# Redesigning a nanobody against an antibiotic biosynthesis monooxygenase

The target is an antibiotic biosynthesis monooxygenase from Actinomycetes, or possibly one domain of it, and the binder is a nanobody.

Target sequence: MIVRMWEATIAPGRYDEAVEWVRRDLVKRALFTAGCMAAEILVHEGSPASVVLLTRWDVAPVFAEGPPDGMFVRARAQHLQTLRPDIA

Starting nanobody: QVQLQESGGGLVQAGGSLRLSCTASGRNENVYEVGWFRQAPGKDREFVAAIEWEKSNVDNAGSVKGRFTISRDNAKNTVYLQMNSLKPEDTAVYYCAAIEKPNPDTERYEPYWGQGTQVTVSS

Here is the predicted structure of the unmutated complex.
């Protein structure tokens, strides 16, 4: 299982707009991409504010978040592998 | 979990109309949004239209705007895709997909897909 972590710093004054875009547009497009099994949204309501989208995939996806111009001051994505605890 | 069943596909001549249905069963009270997608042979699955279960928000792909209309009947747990002015390039398998509301136990959005229904538009 691969977790794609997309994290972005929200432009000043655009927190509500950015979170709504993630909830309405981005999550929908991700969940309806082949191989996507789940999505989870995390937020940090600071100065600057930020949002993280975690998506779970059977294989590393070909996917672009495609944020609107000016909504985020920076964004990055990385793919993480799940590490299970050693129980033995 | 929610189960989705598409119906209403078939063969139709260009310029004709079809109405697809997607009926949700099982744990359907948590359905948040339903969408229609299509996949032509040799192409990627493409978004067609979506509707929120409890709001009037509707999204349509540009390629079908003005020809296809999505609607819902919550009493029947059914979402419809009315397809008018059909063209041969609309030929595809049409899939219904749903997203459930996050509940306290999962905290995650998860997609559910129907089996698909074939639409064939002859010239």
């Amino acid at each position: 299982m691969i977790v794609r972590m997309w994290e972005a710093t929200i432009a000043p004054g655009r927190y509500d707009e950015a979170v709504e875009w993630v909830r309405r547009d981005l999550v929908k497009r991700a969940l309806f991409t082949a191989g996507c099994m789940a999505a989870e949204i995390l937020v940090h309501e600071g100065s600057p504010a930020s949002v993280v989208l975690l998506t779970r995939w059977d294989v590393a996806p070909v996917f672009a978040e495609g944020p609107p111009d000016g909504m985020f001051v920076r964004a990055r994505a990385q793919h993480l592998q799940t590490l299970r605890p050693d129980i033995a | 979990q929610v189960q989705l069943q598409e119906s209403g596909g078939g063969l139709v001549q260009a310029g004709g109309s079809l109405r697809l249905s997607c009926t949700a069963s099982g744990r359907n009270e948590n359905v948040y949004e339903v969408g229609w997608f299509r996949q032509a042979p040799g192409k990627d699955r493409e978004f067609v239209a979506a509707i929120e279960w409890e709001k009037s928000n509707v999204d349509n792909a540009g390629s079908v705007k003005g020809r296809f209309t999505i609607s819902r009947d919550n009493a029947k747990n059914t979402v419809y895709l009315q397809m008018n002015s059909l063209k041969p390039e609309d030929t595809a398998v049409y899939y219904c997909a749903a997203i459930e509301k996050p509940n306290p136990d999962t905290e995650r959005y998860e997609p559910y897909w129907g089996q698909g229904t074939q639409v064939t538009v002859s010239s």

Residues are numbered sequentially along each chain, not by an antibody scheme. Every structure and binding outcome described here is computed, and none is measured.

The site has a helical part (Arg23, Arg24, Val27, Lys28, Leu31 and Phe32) and a strand running from Met37 to Ile41, with Cys36 in the connecting loop. The starting nanobody surrounds the target's Phe32 with Phe37, Ala97, Ile99 and Trp113. Its Glu33 and Asp59 form salt bridges with the target's Lys28, while its CDR3 loop lies along the strand. Each step is built on the best design so far and compared with it.

## Step 1: Asn57Trp + Glu107Val

The binder's Asn57, in CDR2, grazes the target's Arg24, and Glu107, in CDR3, sits near the like-charged Glu40. Replacing both is predicted to impair binding, and the starting design stays.

The variant has no reliable pose, so its contacts are unknown. The bulk of tryptophan or the loss of glutamate could be responsible.

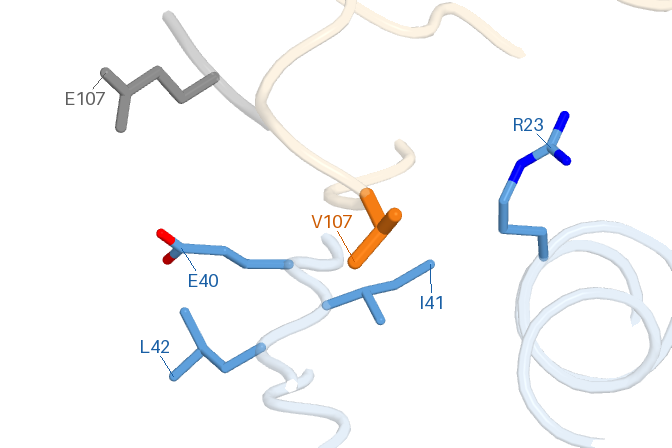
Glu107Val, with the variant laid onto the earlier pose near Arg23, Glu40 and Ile41, showing the old side chain in gray, the new one in orange and target residues in blue. The close-ups each come from a single predicted structure, whose polar contacts are dashed; some don't hold up in repeat predictions, and the text doesn't count them.

## Step 2: Arg108Gln

Arg108, in CDR3, rests against the target's Ala38 and Arg56, bringing positive charges together. With glutamine there, predicted binding is essentially unchanged, and the replacement is not kept.

Gln108 still covers Ala38 and removes the charge conflict, but the binder's Tyr109 loses its packing against Val27 and Leu31. The gain and loss may cancel.

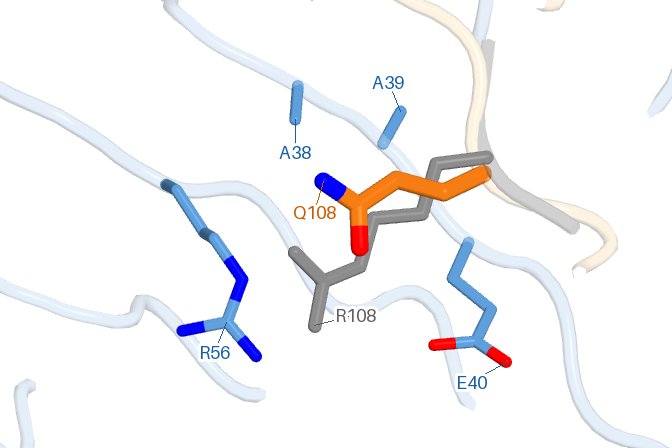
Arg108Gln beside the target's Ala38, Glu40 and Arg56.

## Step 3: Arg108Ala + Tyr109Phe

Arg108 again starts against Ala38 and Arg56. Its neighbor Tyr109 packs against the target's Val27, Leu31 and Ala39 and makes a backbone hydrogen bond with Ala39. The pair of replacements leaves predicted binding about the same and is set aside.

Ala108 only brushes Ala39 and Glu40, and Phe109 keeps the backbone bond without the packing. This suggests that the main chain matters more here than either side chain.

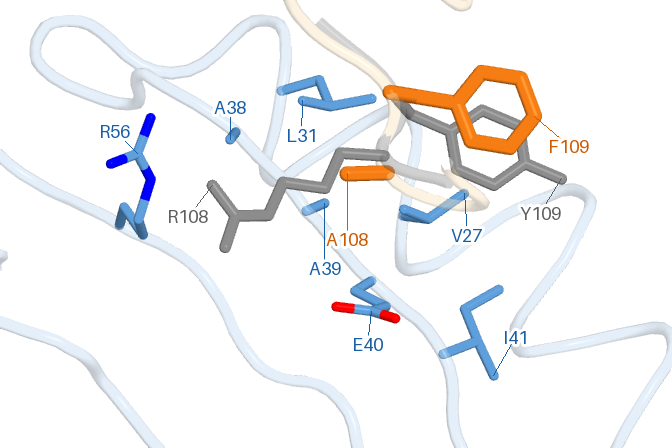
Arg108Ala and Tyr109Phe near the target's Val27, Leu31, Ala39 and Arg56.

## Step 4: Glu52Lys

Glu52, in CDR2, forms a salt bridge with the target's Arg24. Reversing its charge is predicted to improve binding, and this variant becomes the best design so far.

Lys52 now lies near a like charge in Arg24, and Tyr109 loses its packing against Val27 and Leu31. These contacts do not explain the gain. Exposed salt bridges can be worth little, because water already satisfies both partners.

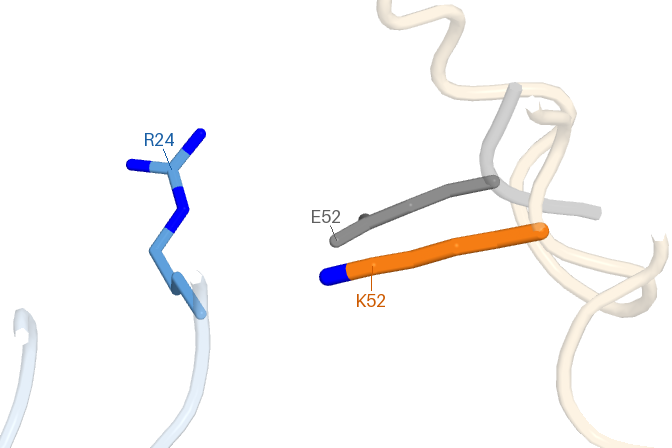
Glu52Lys next to the target's Arg24.

## Step 5: Glu107Asp + Glu110Asn

In this design, the binder's Glu107 lightly touches the target's Ala39 and Glu40, and Glu110 packs against Ala38. Together, the replacements are expected to reduce affinity sharply, so they are dropped.

No dependable pose emerges. Both side chains become shorter, and position 110 also loses its charge, but this step cannot separate those effects.

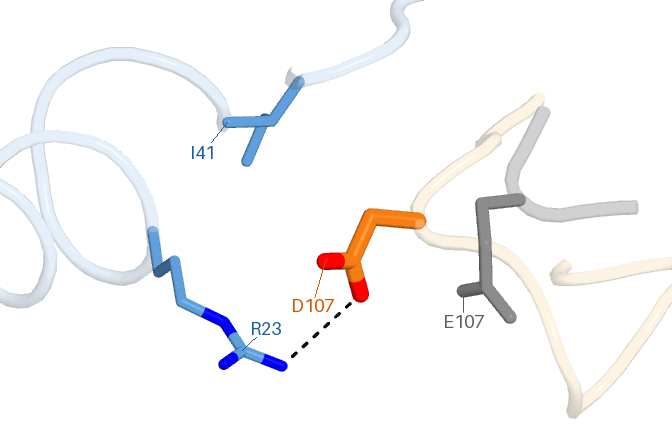
Glu107Asp with the target's Arg23 and Ile41.

## Step 6: Arg108Lys + Tyr109Lys

The binder's Arg108 lies against the target's Ala38 and close to Arg56, while Tyr109 holds its backbone bond to Ala39. With lysine at both positions, predicted binding is about level, and the best design so far stands.

The nanobody, however, adopts a different pose. Lys108 skims the target's Asp58, and Lys109 has no consistent partner. A similar outcome therefore does not show that the original arrangement tolerates these lysines.

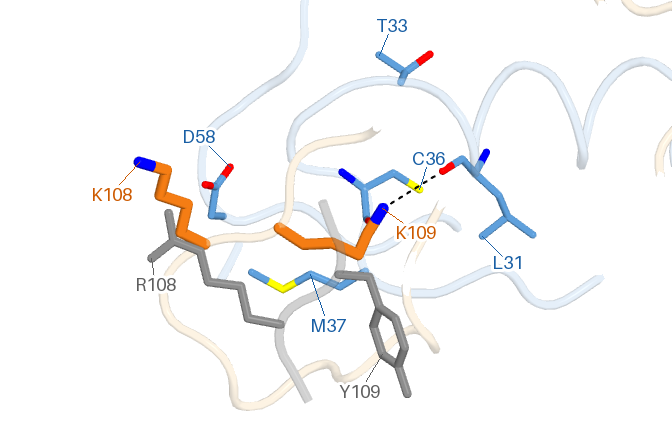
Arg108Lys and Tyr109Lys, with the old binder laid onto the new pose near the target's Leu31, Met37 and Asp58.

## Step 7: Glu100Ala + Arg108Gln + Glu110Asn

All three positions are in CDR3. Glu100 has no steady contact with the target, Arg108 touches Ala38 near Arg56, and Glu110 also touches Ala38. Predicted binding is improved, and all three replacements are carried forward.

Ala100 remains out of contact, Gln108 keeps Ala38 without the charge conflict, and Asn110 lightly meets Leu31, Met37 and Ala38. The binder's Ile99 gains packing against Lys28. A less charged loop may suit this largely nonpolar surface, though no single replacement can take the credit.

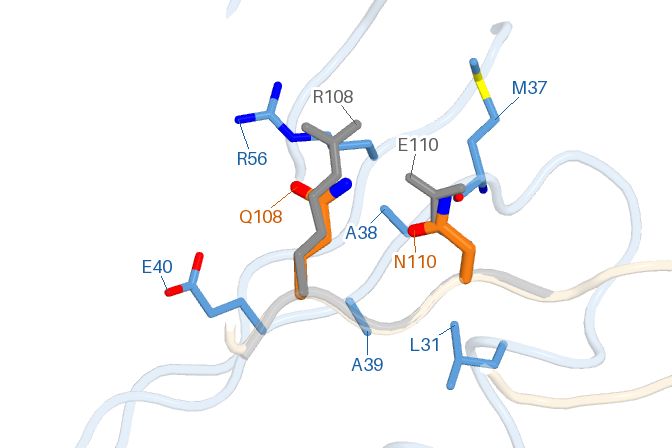
Arg108Gln and Glu110Asn near the target's Leu31, Met37, Ala38 and Arg56.

## Step 8: Asn110Asp

The binder's Asn110 sits at the edge of the target's Leu31, Met37 and Ala38. Aspartate in its place is predicted to impair binding, so asparagine stays.

Asp110 has nearly the same shape and makes the same light contacts, which points to charge as the cause. A carboxylate probably pays for shedding water beside nonpolar residues that offer it no partner.

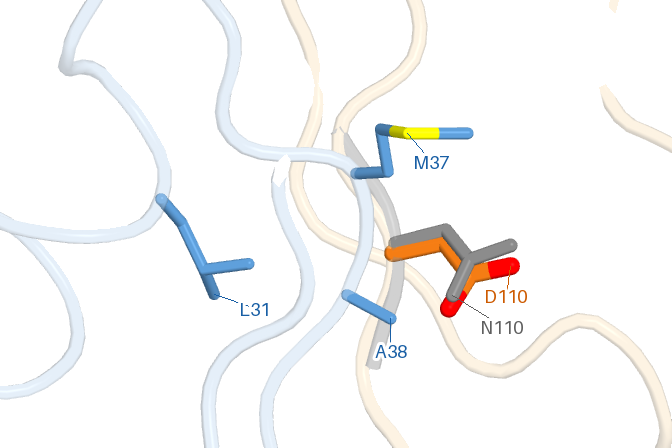
Asn110Asp beside the target's Leu31, Met37 and Ala38.

## Step 9: Glu107Asp + Pro111Ile

Glu107 grazes the target's Ala39 and Glu40, and Pro111, further along CDR3, packs against Leu31 and Met37. This combination is expected to reduce affinity and is not adopted.

Asp107 keeps the same faint contacts. Ile111 adds packing against Phe32 and a backbone hydrogen bond with Met37. Elsewhere, the binder's Ala97 and Trp113 come away from Phe32, and Ile99 from Lys28. Those losses or the shorter acid may outweigh the new contacts.

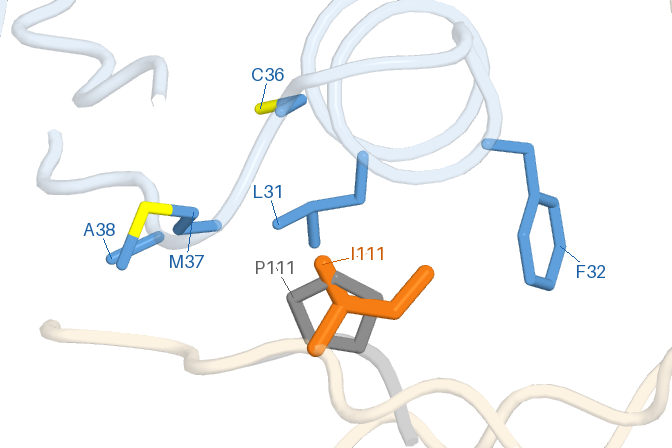
Pro111Ile with the target's Leu31, Phe32 and Met37.

## Step 10: Pro102Val + Pro111Ile

Of these CDR3 prolines, Pro102 makes no lasting contact with the target, while Pro111 rests on Leu31 and Met37. Replacing both is expected to enhance affinity, giving a new best design so far.

Val102 stays clear of the target. Ile111 again packs against Leu31, Phe32 and Met37 and bonds to the Met37 backbone. Unlike proline, isoleucine has a backbone NH to donate.

The interface also shifts. The binder's Phe47 and Ala50 take over from Ala97 and Trp113 at Phe32, Gln108 leaves Ala38, and Glu107 gains a salt bridge with Arg23. Since step 9 shares Ile111, the difference lies in keeping Glu107, adding Val102, or both.

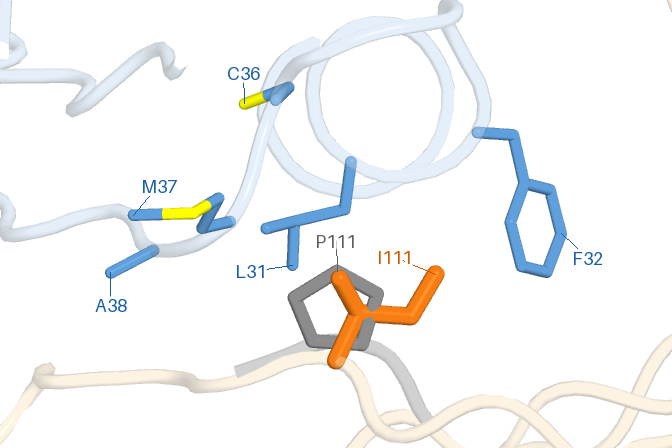
Pro111Ile among the target's Leu31, Phe32, Cys36 and Met37.

## Step 11: Glu33Thr + Ala50Leu + Asp59Gly

Glu33 in CDR1 and Asp59 in CDR2 each form a salt bridge with the target's Lys28, and Ala50 in CDR2 packs against Phe32. Predicted binding is greatly reduced by the three replacements, and none is kept.

The complex cannot be modelled with confidence. Lys28 loses both acidic partners at once, and leucine may crowd Phe32, so there is more than one plausible cause.

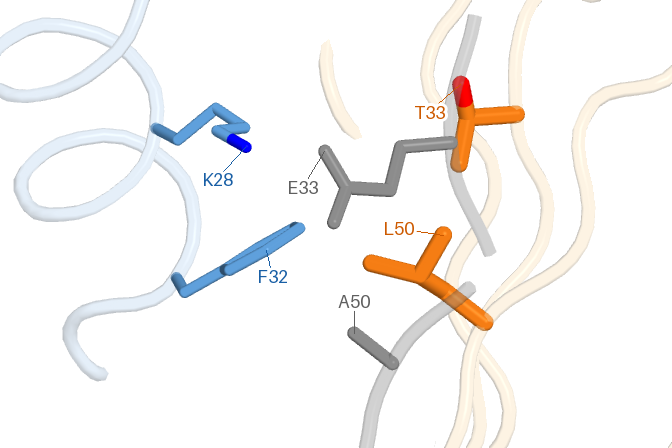
Glu33Thr and Ala50Leu near the target's Lys28 and Phe32.

## Step 12: Ile99Val

Ile99, in CDR3, packs against the target's Leu31 and Phe32. Trimming it to valine is predicted to impair binding, and isoleucine is retained.

Val99 touches the same residues with one carbon fewer. It probably fills the space less completely, a reminder that having the same neighbors does not mean fitting equally well.

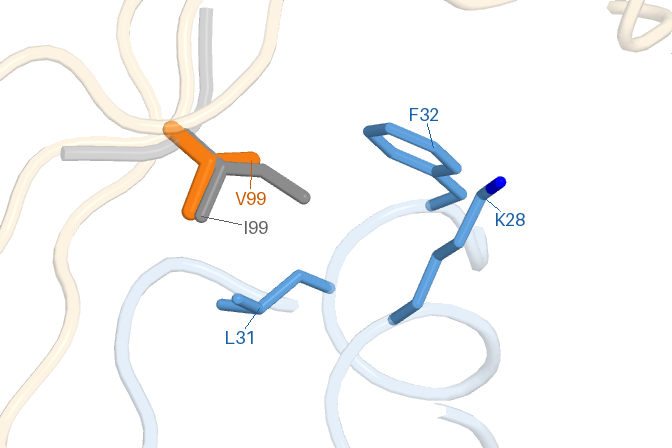
Ile99Val beside the target's Lys28, Leu31 and Phe32.

## Step 13: Ala50Gly + Lys52Arg

The binder's Ala50 touches the target's Phe32, while Lys52 has no steady partner at this stage. After both replacements, predicted binding is much as before, so neither is taken up.

Gly50 loses the contact, and Arg52 approaches the like-charged Arg24. The binder's Tyr32 gains a hydrogen bond to the backbone of Arg23, which may offset those costs.

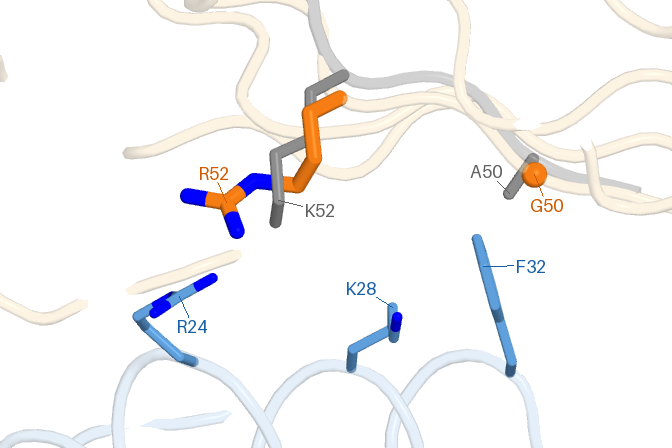
Ala50Gly and Lys52Arg with the target's Arg24, Lys28 and Phe32.

## Step 14: Thr106Ser

Thr106, in CDR3, has no consistent contact with the target. Serine leaves predicted binding essentially unchanged, and threonine stays.

Ser106 makes no steady contact either, so the missing methyl group seems to matter little.

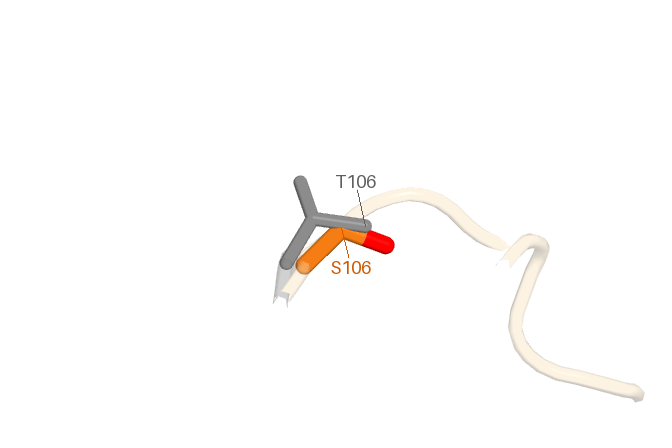
Thr106Ser, with no target residue close enough to be drawn.

## Step 15: Val58Thr

Val58, in CDR2, does not steadily touch the target. Predicted binding is about the same with threonine, and the replacement is left out.

Thr58 is similar in shape, and its hydroxyl finds no lasting partner on the target, which probably accounts for the lack of effect.

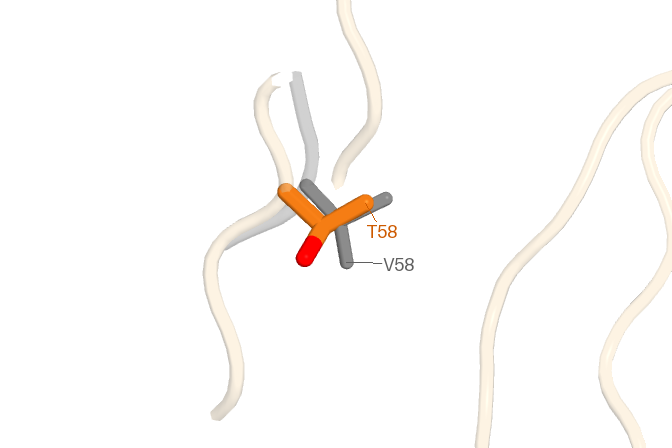
Val58Thr, with no target residue near enough to appear.

## Step 16: Glu33Trp + Lys55Asp

The binder's Glu33 packs against the target's Lys28 and forms a salt bridge with it. Lys55, in CDR2, has no regular contact. This pair is predicted to improve binding and becomes the best design so far.

Trp33 gives up the salt bridge but packs against both Lys28 and Phe32, and the binder's Tyr32 bonds to the Arg23 backbone. A broad ring plausibly suits the lysine's hydrocarbon stem and the adjacent phenyl group, while Asp59 still pairs with the charge. Asp55 stays out of contact, but it could help at a distance near this positively charged helix.

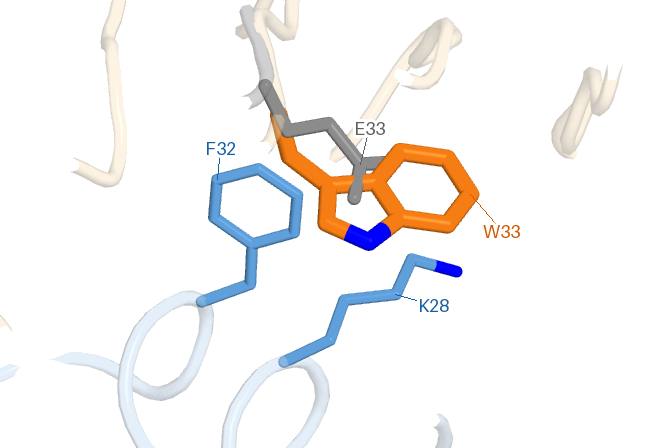
Glu33Trp against the target's Lys28 and Phe32.

## Step 17: Trp33Asp + Ser56Gly + Glu107Asp

The binder's Trp33 covers the target's Lys28 and Phe32, and Ser56, in CDR2, has no steady contact. Glu107 forms a salt bridge with Arg23, packs against Ile41 and bonds to its backbone. The three replacements are expected to reduce affinity substantially and are discarded.

Asp33 packs and pairs with Lys28 but misses Phe32, Gly56 remains out of contact, and Asp107 keeps the contacts of glutamate. The binder also loses the Tyr32 hydrogen bond and the Asp59 salt bridge. Asp33 may simply displace Asp59 at Lys28 while sacrificing the ring's packing, though the other replacements could contribute.

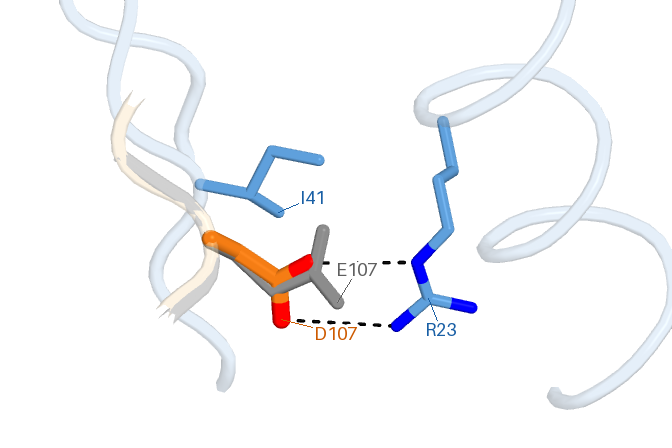
Glu107Asp between the target's Arg23 and Ile41.

## Step 18: Trp33Asp + Glu107Tyr

Trp33 again starts against the target's Lys28 and Phe32, and Glu107 against Arg23 and Ile41. Predicted binding is reduced, and the best design so far is unchanged.

Asp33 touches both Lys28 and Phe32 this time, but its salt bridge again comes with the loss of Asp59's. Tyr107 packs against Arg23 and Ile41 and keeps the backbone bond, without the charge pairing. Either exchange could explain the decline.

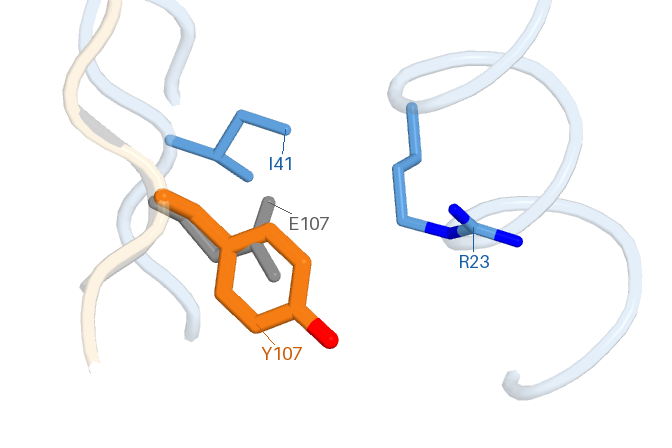
Glu107Tyr alongside the target's Arg23 and Ile41.

## The final design

The best design overall comes from step 16 and carries Glu33Trp + Glu52Lys + Lys55Asp + Glu100Ala + Pro102Val + Arg108Gln + Glu110Asn + Pro111Ile. Its predicted binding is far better than that of the starting nanobody, and its interface is modelled with confidence.

Final sequence: QVQLQESGGGLVQAGGSLRLSCTASGRNENVYWVGWFRQAPGKDREFVAAIKWEDSNVDNAGSVKGRFTISRDNAKNTVYLQMNSLKPEDTAVYYCAAIAKVNPDTEQYNIYWGQGTQVTVSS

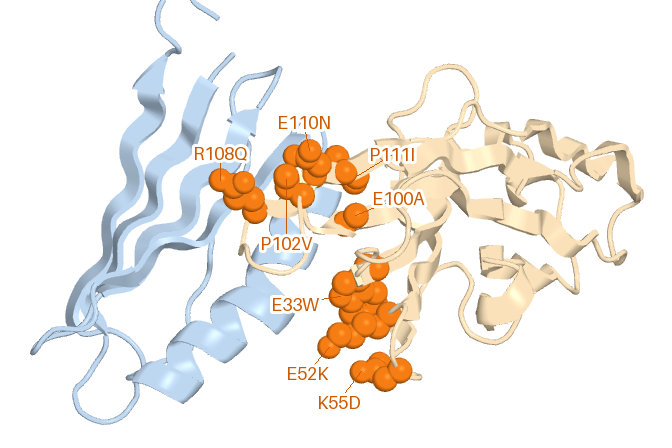
The whole final complex, with the target in pale blue, the binder in pale orange and side chains that differ from the start as orange spheres.

## What this target wants from a binder

The predictions favor close nonpolar packing around the target's Leu31 and Phe32. The binder's Trp33, Phe37, Phe47, Ala50, Ile99 and Ile111 surround Phe32, and the isoleucines also cover Leu31, as does Tyr109. The clearest evidence is at position 99, where isoleucine is preferred to valine. Trp33 and Ile111 fit this picture, but each arrives with another replacement.

Along the target's strand, the models favor backbone hydrogen bonds from binder positions 107, 109 and 111 to Ile41, Ala39 and Met37, respectively. Neutral polar side chains suit the positions in between: Gln108 packs against and hydrogen-bonds to Glu40, and asparagine is preferred to aspartate at 110.

On the helix, the favored design pairs Asp59 with the target's Lys28 and Glu107 with Arg23, whose backbone also accepts a hydrogen bond from Tyr32. Position 52 does better with lysine than glutamate, for reasons the contacts leave open. Conservative replacements at 58 and 106 make little difference.

The predictions argue against a smaller side chain at 99 and an aspartate at 110. More tentatively, they disfavor trading Trp33 for aspartate, removing both acidic partners of Lys28, or replacing Glu107. Every variant that changes Glu107 has weaker predicted binding, although none changes it alone.